Shaping a nanobody to an Oenococcus acylphosphatase

An aspartate on a strand near the C terminus marked the binding site on Oenococcus acylphosphatase, a charged residue followed directly by a proline and two leucines. Every structure here was modelled, and every judgment of binding came from computation rather than experiment.

Target sequence: MNFIKKFKNKHVFNQESKDELPKFKNNDLVRYRIVFSGIVQHVGFRFEAEQMAVKLQLTGWVKNLANGTVEMEIQGSDKKIDSLLQYMNSLKWIEIDRMSKDPLLVLHGEKNFDVRQ

Starting nanobody: QLQLVESGGGLVQPGGSLRLSCEASGFTFDDDTFYWYRQAPGKQRELVAIITSGGPPQYADSVKGRFTISRDNAKNTVYLQMNSLRPEDTAIYYCAKSRFVDFTGLFFWGKGTPVTVSS

Co-folded model of the target and the binder:
């Protein structure tokens, strides 16, 4: 399963882009903001994300946005975050058409993964 | 076309202030994450500040309490207010945003605006 191949052909940018890898690791922790587009609201997305995040000991939150997308902040090991994303993409009733993943600084002491309104 | 254009850099004495602006234009923003980075001569580019649409701003430890990132979505502009400037803040400052459609961590970067803090 390769998320990059699934999404690469949907947009064209005319802006110069530079390869920068702004990972902000702290003791093998990373944090991302992720926005999901597609059939992602009213299909149990936030519930499934919460259940899998708790199982994988990931912290953060997930929330519906008014424009029909789902916003998530998620923190933990890169491997576990990738596992959650692969799980979400495997669910039959959820259709992720586009996903952005924006690096953030790690939040120290975060212990929970919450569903936000 | 997406473009990022920084302005507001210059020469300032220690203890002084500058306000940087980053004007974004194009069809693919409003809910995007924006970054300020800086690069001093001979050093790697380093994070300064992050602003999202959904959470509080984040700052590198070296600038906390002195710098403030903000955004004006109506003007498609991100700001960096830099107070209590020190010689070690001397760098080229870059605005950046992440790419909407790819998972590789690619950024779009502005051309940079130079800041020199010197007596």
């Amino acid at each position: 399963m390769n998320f990059i191949k699934k999404f690469k052909n949907k947009h064209v940018f005319n802006q110069e882009s530079k390869d920068e890898l702004p990972k902000f690791k702290n003791n093998d922790l990373v944090r991302y903001r992720i926005v999901f587009s597609g059939i992602v609201q009213h299909v149990g997305f936030r519930f499934e994300a919460e259940q899998m995040a708790v199982k994988l000991q990931l912290t953060g939150w997930v929330k519906n946005l008014a424009n029909g997308t789902v916003e998530m902040e998620i923190q933990g090991s890169d491997k576990k975050i990738d596992s959650l994303l692969q799980y979400m993409n495997s669910l039959k009733w959820i259709e992720i058409d586009r996903m952005s993943k924006d690096p953030l600084l790690v939040l120290h002491g975060e212990k929970n993964f919450d569903v936000r309104q | 076309q997406l473009q990022l254009v920084e302005s507001g850099g210059g020469l300032v004495q220690p203890g002084g202030s500058l306000r940087l602006s980053c004007e974004a234009s194009g069809f693919t923003f409003d809910d995007d994450t924006f970054y300020w980075y800086r690069q001093a001569p001979g050093k790697q580019r380093e994070l300064v500040a992050i602003i999202t649409s959904g959470g509080p701003p984040q700052y590198a430890d070296s600038v906390k309490g002195r710098f403030t990132i903000s955004r004006d979505n109506a003007k498609n502009t991100v700001y960096l207010q830099m107070n209590s400037l020190r010689p070690e803040d001397t760098a080229i400052y870059y605005c950046a945003k992440s790419r909407f459609v790819d998972f590789t961590g690619l950024f779009f970067w502005g051309k940079g605006t130079p800041v020199t803090v010197s007596s």

Residues were numbered sequentially along each chain, without an antibody scheme. The aspartate, target D102, accepted hydrogen bonds from binder T33 and S98. Binder Y35 and Q58 bonded to the target backbone at P103 and L105, while binder L47 and I50 covered a patch formed by target F24, L104 and L105. Each trial mutated the parent sequence, meaning the best nanobody so far, and only improvements were carried forward.

In trial 1, incorporating T52D+F107K was predicted to reduce affinity sharply. Binder T52 in CDR2 had rested against target R33, and F107 in CDR3 against target P22 and P103. The variant could not be placed reliably. Lysine was plausibly a poor substitute for an aromatic ring beside prolines, but either mutation could have been responsible.

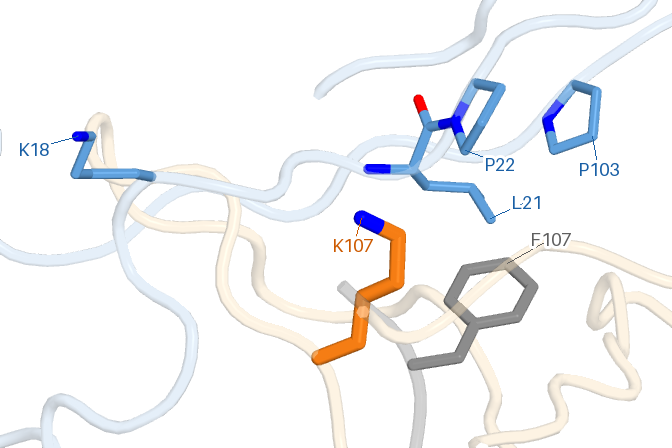
F107K is shown near target K18, L21, P22 and P103, with the old side chain gray, the new one orange and target residues blue. Dashes in these pictures mark polar contacts in a single prediction; some don't hold up in repeat predictions, and the text doesn't count them.

Per the model, G55Y+F100Y in trial 2 probably impaired recognition severely. Binder G55 in CDR2 had only grazed target E73, and F100 in CDR3 had brushed target R98, M99 and S100. No dependable complex emerged, and such faint contacts did not explain the loss, although tyrosine needs far more room than glycine.

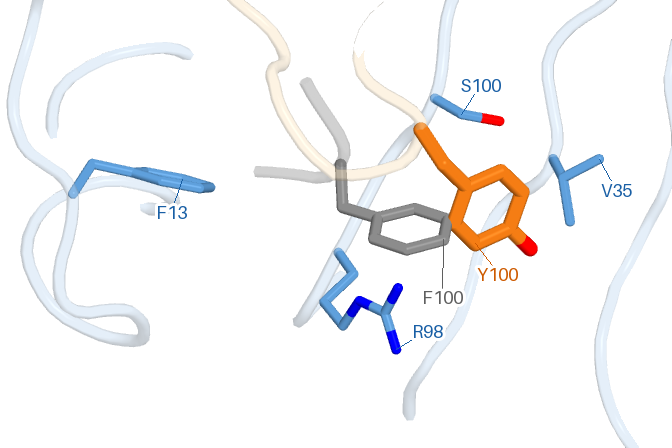
F100Y is shown with target F13, V35, R98 and S100.

In trial 3, S98V was predicted to strengthen binding, and it entered the parent sequence. This CDR3 position exchanged its hydrogen bond to target D102 for packing against target L21. The nanobody shifted, and its F107 left target P103. A small hydrophobic contact apparently served better here than the serine hydroxyl.

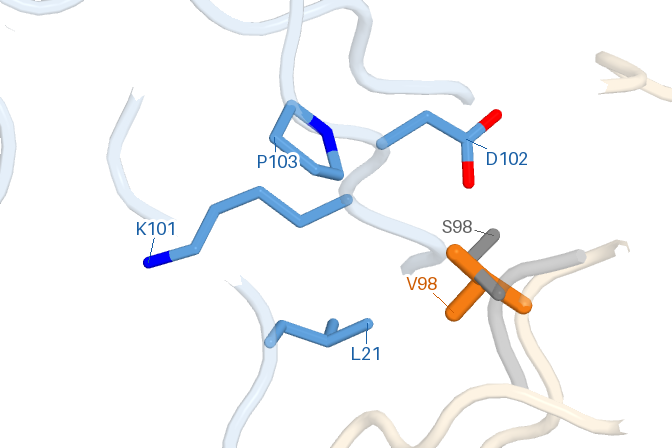
S98V is shown with target L21, K101, D102 and P103.

In trial 4, the computed affinity of R99K+F103L came out about even with the parent sequence. Neither arginine nor lysine at binder position 99 held a steady contact. Further along CDR3, F103 had leaned on target I4 and F7, whereas leucine met target K10, suggesting that the ring's particular partners were dispensable. Neither mutation was kept.

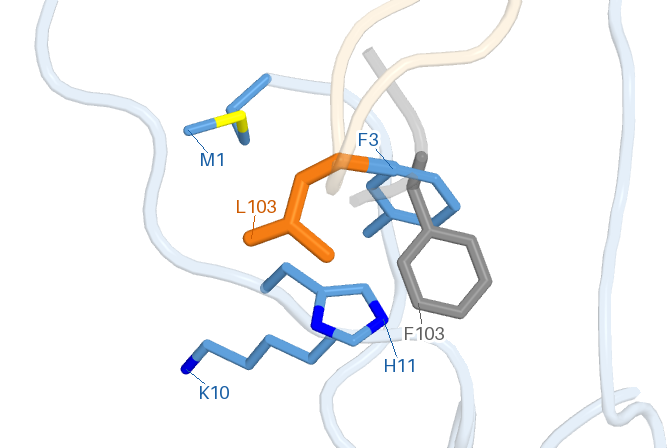
F103L is shown with target M1, F3, K10 and H11, the old binder superimposed on the new pose.

If tested, D31E+V101T from trial 5 would be expected to finish level with the parent sequence. The longer acid in CDR1 lost the hydrogen bond to target N67 but preserved the backbone bond to target R33, which needs no particular side chain. Binder V101 had scarcely reached target H11, and threonine found no lasting partner. The pair was set aside.

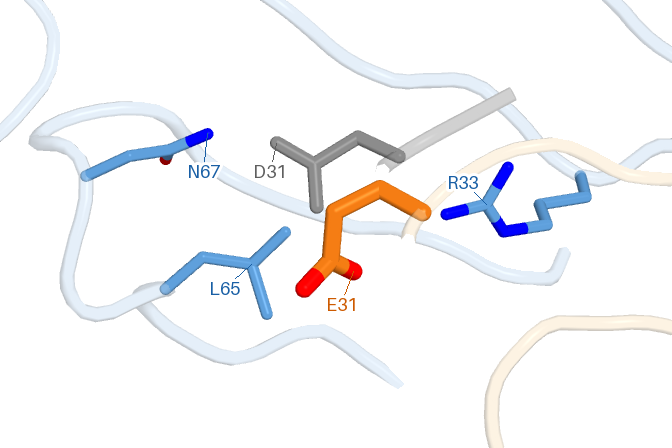
D31E is shown with target R33, L65 and N67.

The variant in trial 6, S53E, had lower predicted affinity than the parent sequence. Serine in CDR2 had hydrogen-bonded to target R33, but glutamate hardly touched that arginine despite its opposite charge. The nanobody moved, bringing its W109 to target S17 and D19 and separating its D31 from target N67. Glutamate was perhaps too long to reproduce the serine's geometry.

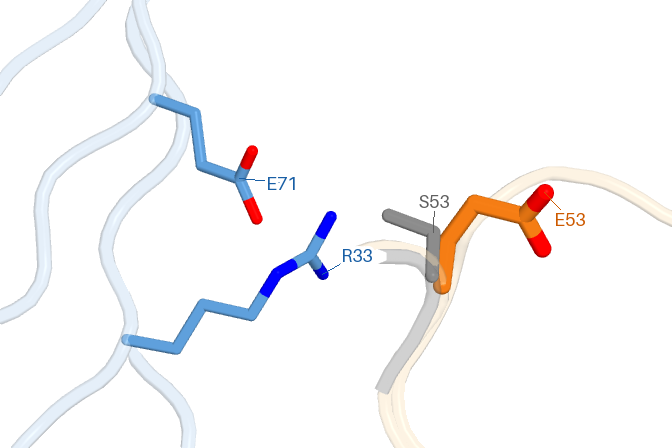
S53E is shown with target R33 and E71.

Incorporating Q58W in trial 7 was predicted to reduce affinity greatly. The CDR2 glutamine had both packed against target L105 and hydrogen-bonded to its backbone. With tryptophan, the model found no convincing arrangement; the bulky, rigid ring presumably could not stand in for a flexible amide.

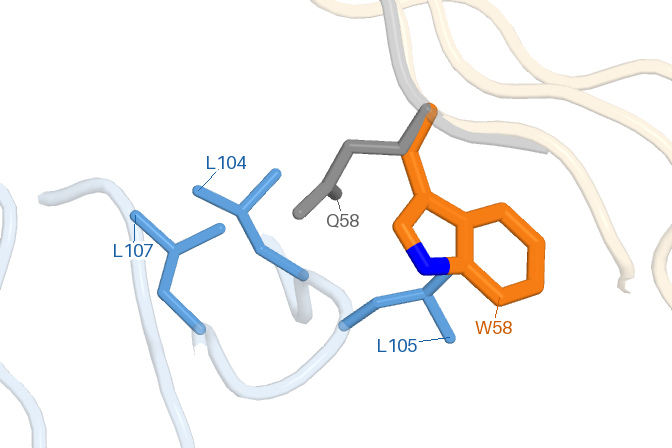
Q58W is shown with target L104, L105 and L107, the variant superimposed on the earlier pose.

According to the model, F107N in trial 8 probably damaged recognition badly. Binder F107 had covered target L21 and P22, whereas asparagine lay against target D19 and L21. In the shifted complex, binder Y35 and Y37 reached target L21, and binder D31 lost its bond to target N67. This single mutation suggested that the leucine and proline needed a broad nonpolar partner.

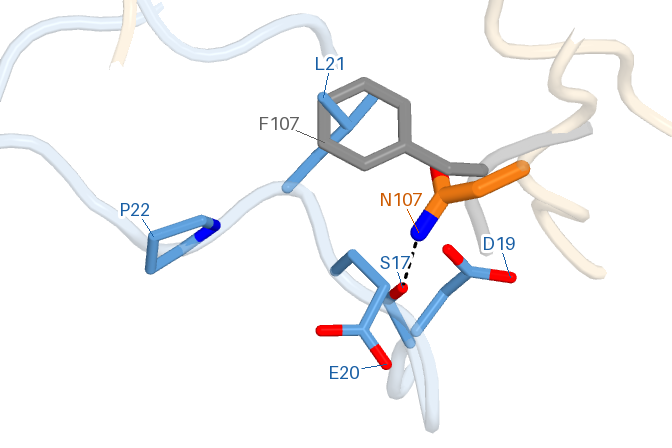
F107N is shown with target S17, D19, E20, L21 and P22.

In trial 9, Q58L+F100N weakened modelled binding considerably. Binder L58 packed against target L104 and L105 but could not supply the hydrogen bond to the backbone. Binder N100 retained target S100 while losing K101, and the nanobody shifted. Extra hydrophobic contact seemed not to repay the missing bond, although the two mutations were not separated.

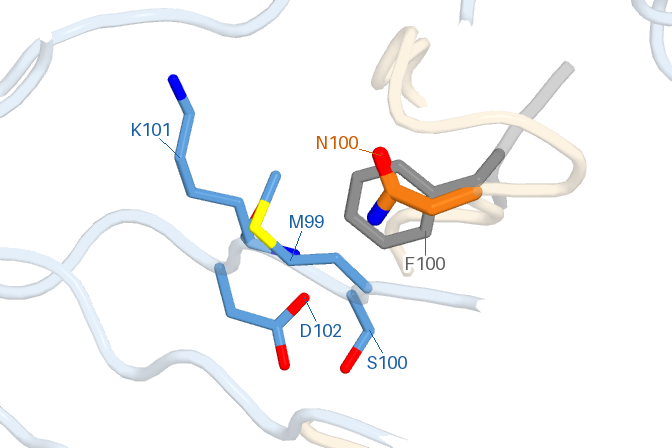
F100N is shown with target M99, S100, K101 and D102.

In trial 10, the predicted affinity of Q58V+F108Y fell far behind that of the parent sequence, and the structure was uncertain. Binder F108 in CDR3 had no persistent contact in the parent, so suspicion fell on valine, which removed the amide that had bonded to the backbone of target L105.

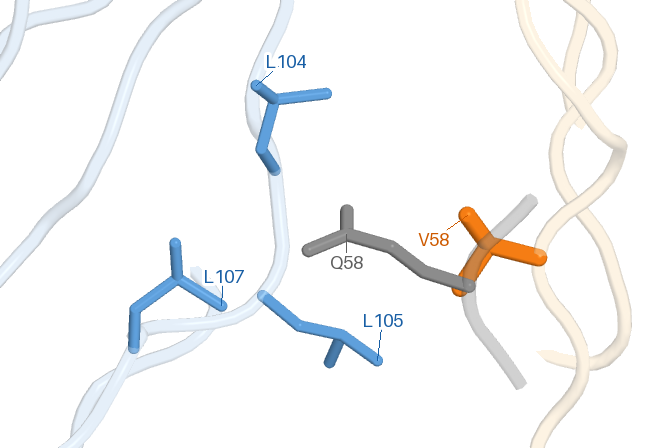
Q58V is shown with target L104, L105 and L107.

If tested, F100R+G105D from trial 11 would be expected roughly to match the parent sequence. Binder R100 stayed against target S100 and traded packing on K101 for a salt bridge with target D102. Also in CDR3, D105 packed against target L21, which glycine had only skimmed. The cost of stripping water from two new charges may have offset these contacts, and the pair was not retained.

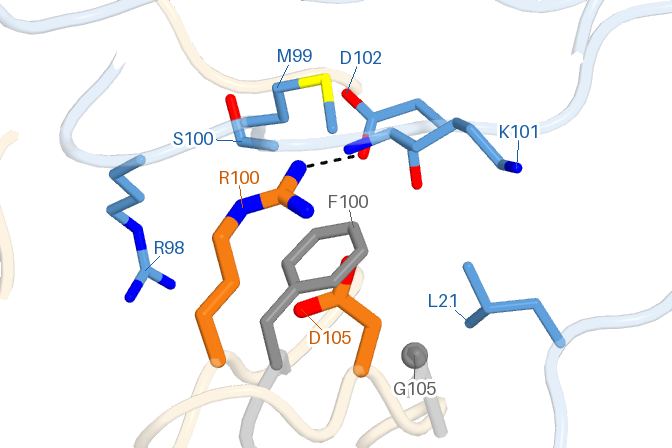
F100R+G105D is shown with target L21, S100, K101 and D102.

The variant in trial 12, T33R+V98Q, had far lower computed affinity and no trustworthy placement. Binder T33 in CDR1 had hydrogen-bonded to target R33 and D102, while binder V98 had packed against target L21. The new arginine might have been repelled by the target's arginine, and glutamine made a nonpolar contact polar, but their shares remained unknown.

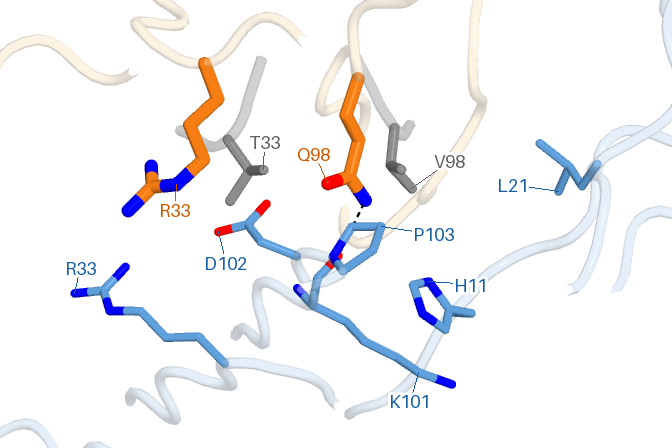
T33R+V98Q is shown with target L21, R33, D102 and P103.

Incorporating Y35L in trial 13 was predicted to reduce affinity steeply, and left the binding orientation unresolved. The CDR1 tyrosine had packed against target P103 and hydrogen-bonded to its backbone. Leucine, though hydrophobic, lacks both the flat ring and the hydroxyl, so one or both probably mattered.

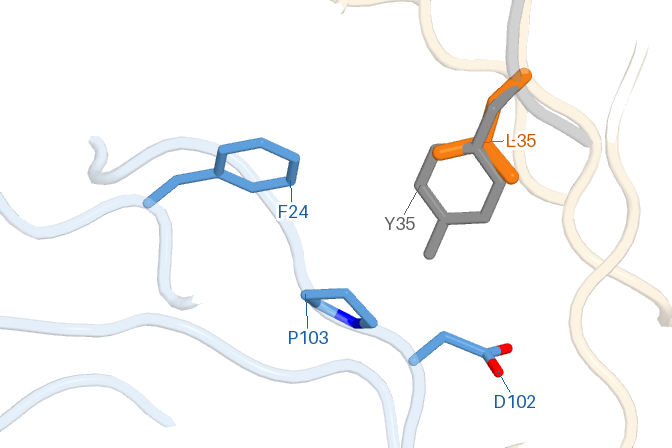
Y35L is shown with target F24, D102 and P103, the variant superimposed on the earlier pose.

Per the model, P56R+L106H in trial 14 probably enhanced recognition, and both mutations joined the parent sequence. In CDR2, where proline had no steady partner, R56 formed a salt bridge with target E73, despite the nearby positive charge of target R31. In CDR3, H106 packed against target E20, whereas leucine had merely brushed D19 and L21. Binder T33 and T52 lost their contacts with target R33. Both new side chains plausibly suited their acidic neighbours, but neither could be credited alone.

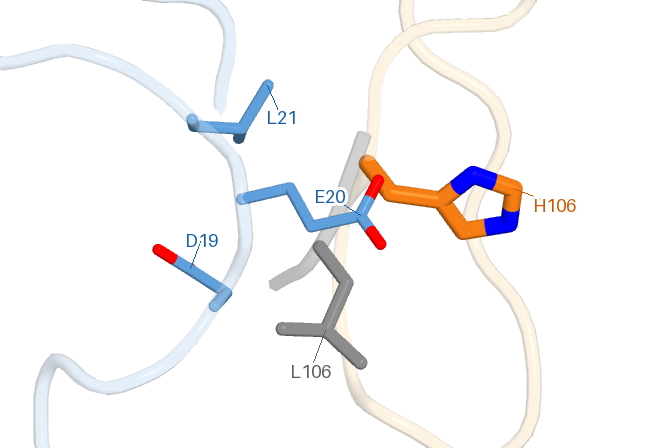
L106H is shown with target D19, E20 and L21.

In trial 15, I50T+Y59W was predicted to weaken binding markedly. Binder I50 in CDR2 had spanned target F24 and L104, and the smaller, more polar threonine held neither. Binder Y35 and T52 picked up those contacts without rescuing the design. Because position 59 only grazed target L105 with either ring, the missing isoleucine was the likelier cause.

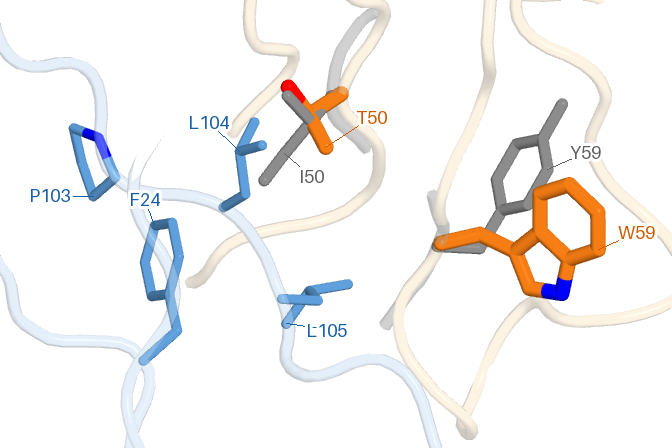
I50T+Y59W is shown with target F24, P103, L104 and L105.

In trial 16, the modelled affinity of G105T+F107Y came out far behind the parent sequence. The nanobody shifted, and its Y107 kept target L21 but lost P22. Binder position 105 exchanged glancing contacts with target D19, E20 and L21 for an equally faint one with K101. The tyrosine hydroxyl may have disturbed a nonpolar fit, or threonine may have restricted the loop.

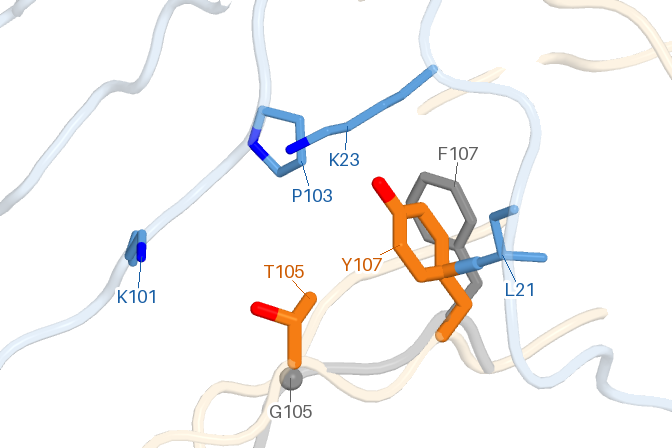
G105T+F107Y is shown with target L21, K23, K101 and P103, the old binder superimposed on the new pose.

If tested, T33N+Y35A from trial 17 would be expected to trail the parent sequence widely. Binder T33 and Y35 had provided packing and hydrogen bonds to target D102 and P103, respectively, and no credible complex was found without them. Given the result for Y35L, losing the tyrosine could have sufficed, leaving the effect of asparagine open.

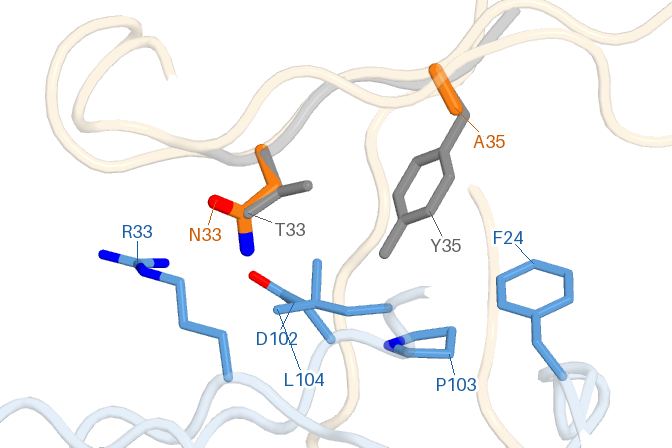
T33N+Y35A is shown with target F24, R33, D102 and P103, the variant superimposed on the earlier pose.

The variant in trial 18, F103Y+G105Y, had predicted affinity similar to the parent sequence and was not kept. Binder position 103 exchanged packing on target V12 for a hydrogen bond to target D82. Binder Y105 made a main-chain bond with target S17 and packed against S17, L21, F24 and P103. However, the nanobody moved, and its D31, I50 and V98 lost target R33, F24 and L21, respectively. Gains and losses apparently cancelled.

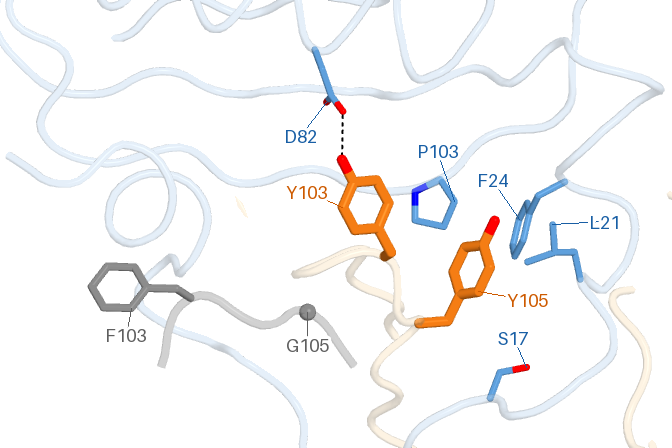
F103Y+G105Y is shown with target S17, L21, F24, D82 and P103, the old binder superimposed on the new pose.

Incorporating D31S+F100H in trial 19 was predicted to boost affinity, and both mutations were kept. Binder S31 preserved the backbone bond to target R33. Binder H100 still packed against target S100 and added a hydrogen bond to target D102, which a phenylalanine ring cannot make. The binder's own D102 gained a main-chain bond with target M99, and its F103 reached target I96 and D97. Closer pairing of CDR3 with this strand offered a plausible explanation, although neither mutation was tried alone.

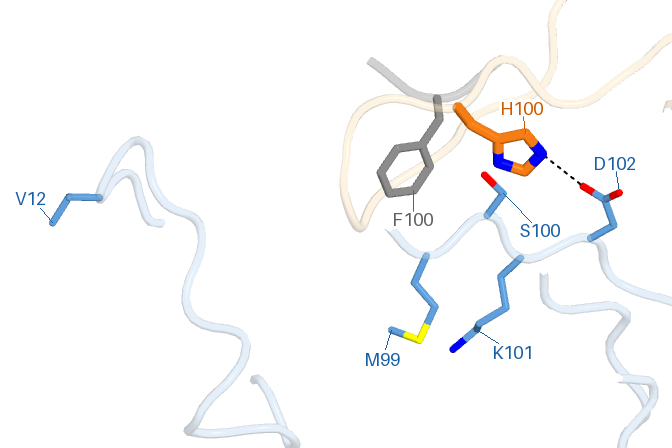
F100H is shown with target V12, M99, S100, K101 and D102.

The best design therefore carried D31S+P56R+S98V+F100H+L106H. Its interface was modelled with confidence, and its predicted binding was far better than that of the starting nanobody.

Final nanobody: QLQLVESGGGLVQPGGSLRLSCEASGFTFDSDTFYWYRQAPGKQRELVAIITSGGRPQYADSVKGRFTISRDNAKNTVYLQMNSLRPEDTAIYYCAKVRHVDFTGHFFWGKGTPVTVSS

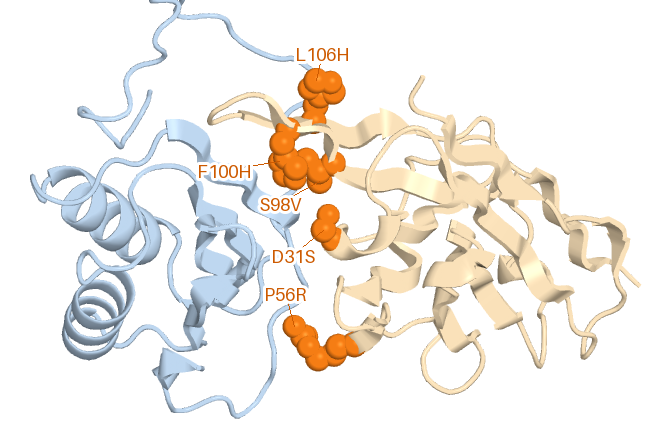
The final complex is shown with the target pale blue, the binder pale orange and the side chains that differ from the start as orange spheres.

The predictions favored a binder that followed the target from D102 to L105 with side chains combining packing and hydrogen bonding: threonine at 33, tyrosine at 35 and glutamine at 58. They also favored nonpolar cover from binder V98 and F107 around target L21 and P22, and from binder L47 and I50 around target F24. Single mutations supported positions 35, 58, 98 and 107, as well as a short serine at 53 facing target R33. Positions 33 and 50 were changed only in pairs, and 47 was never varied.

Paired mutations also pointed to binder R56 opposite target E73, H100 opposite target D102, H106 near target E20 and serine at binder position 31. The predictions argued against removing the ring at 35, replacing the amide at 58, making 50 or 107 more polar, and assuming that an acid near target R33 would help. New contacts brought little predicted benefit when the nanobody gave up as much elsewhere to make them.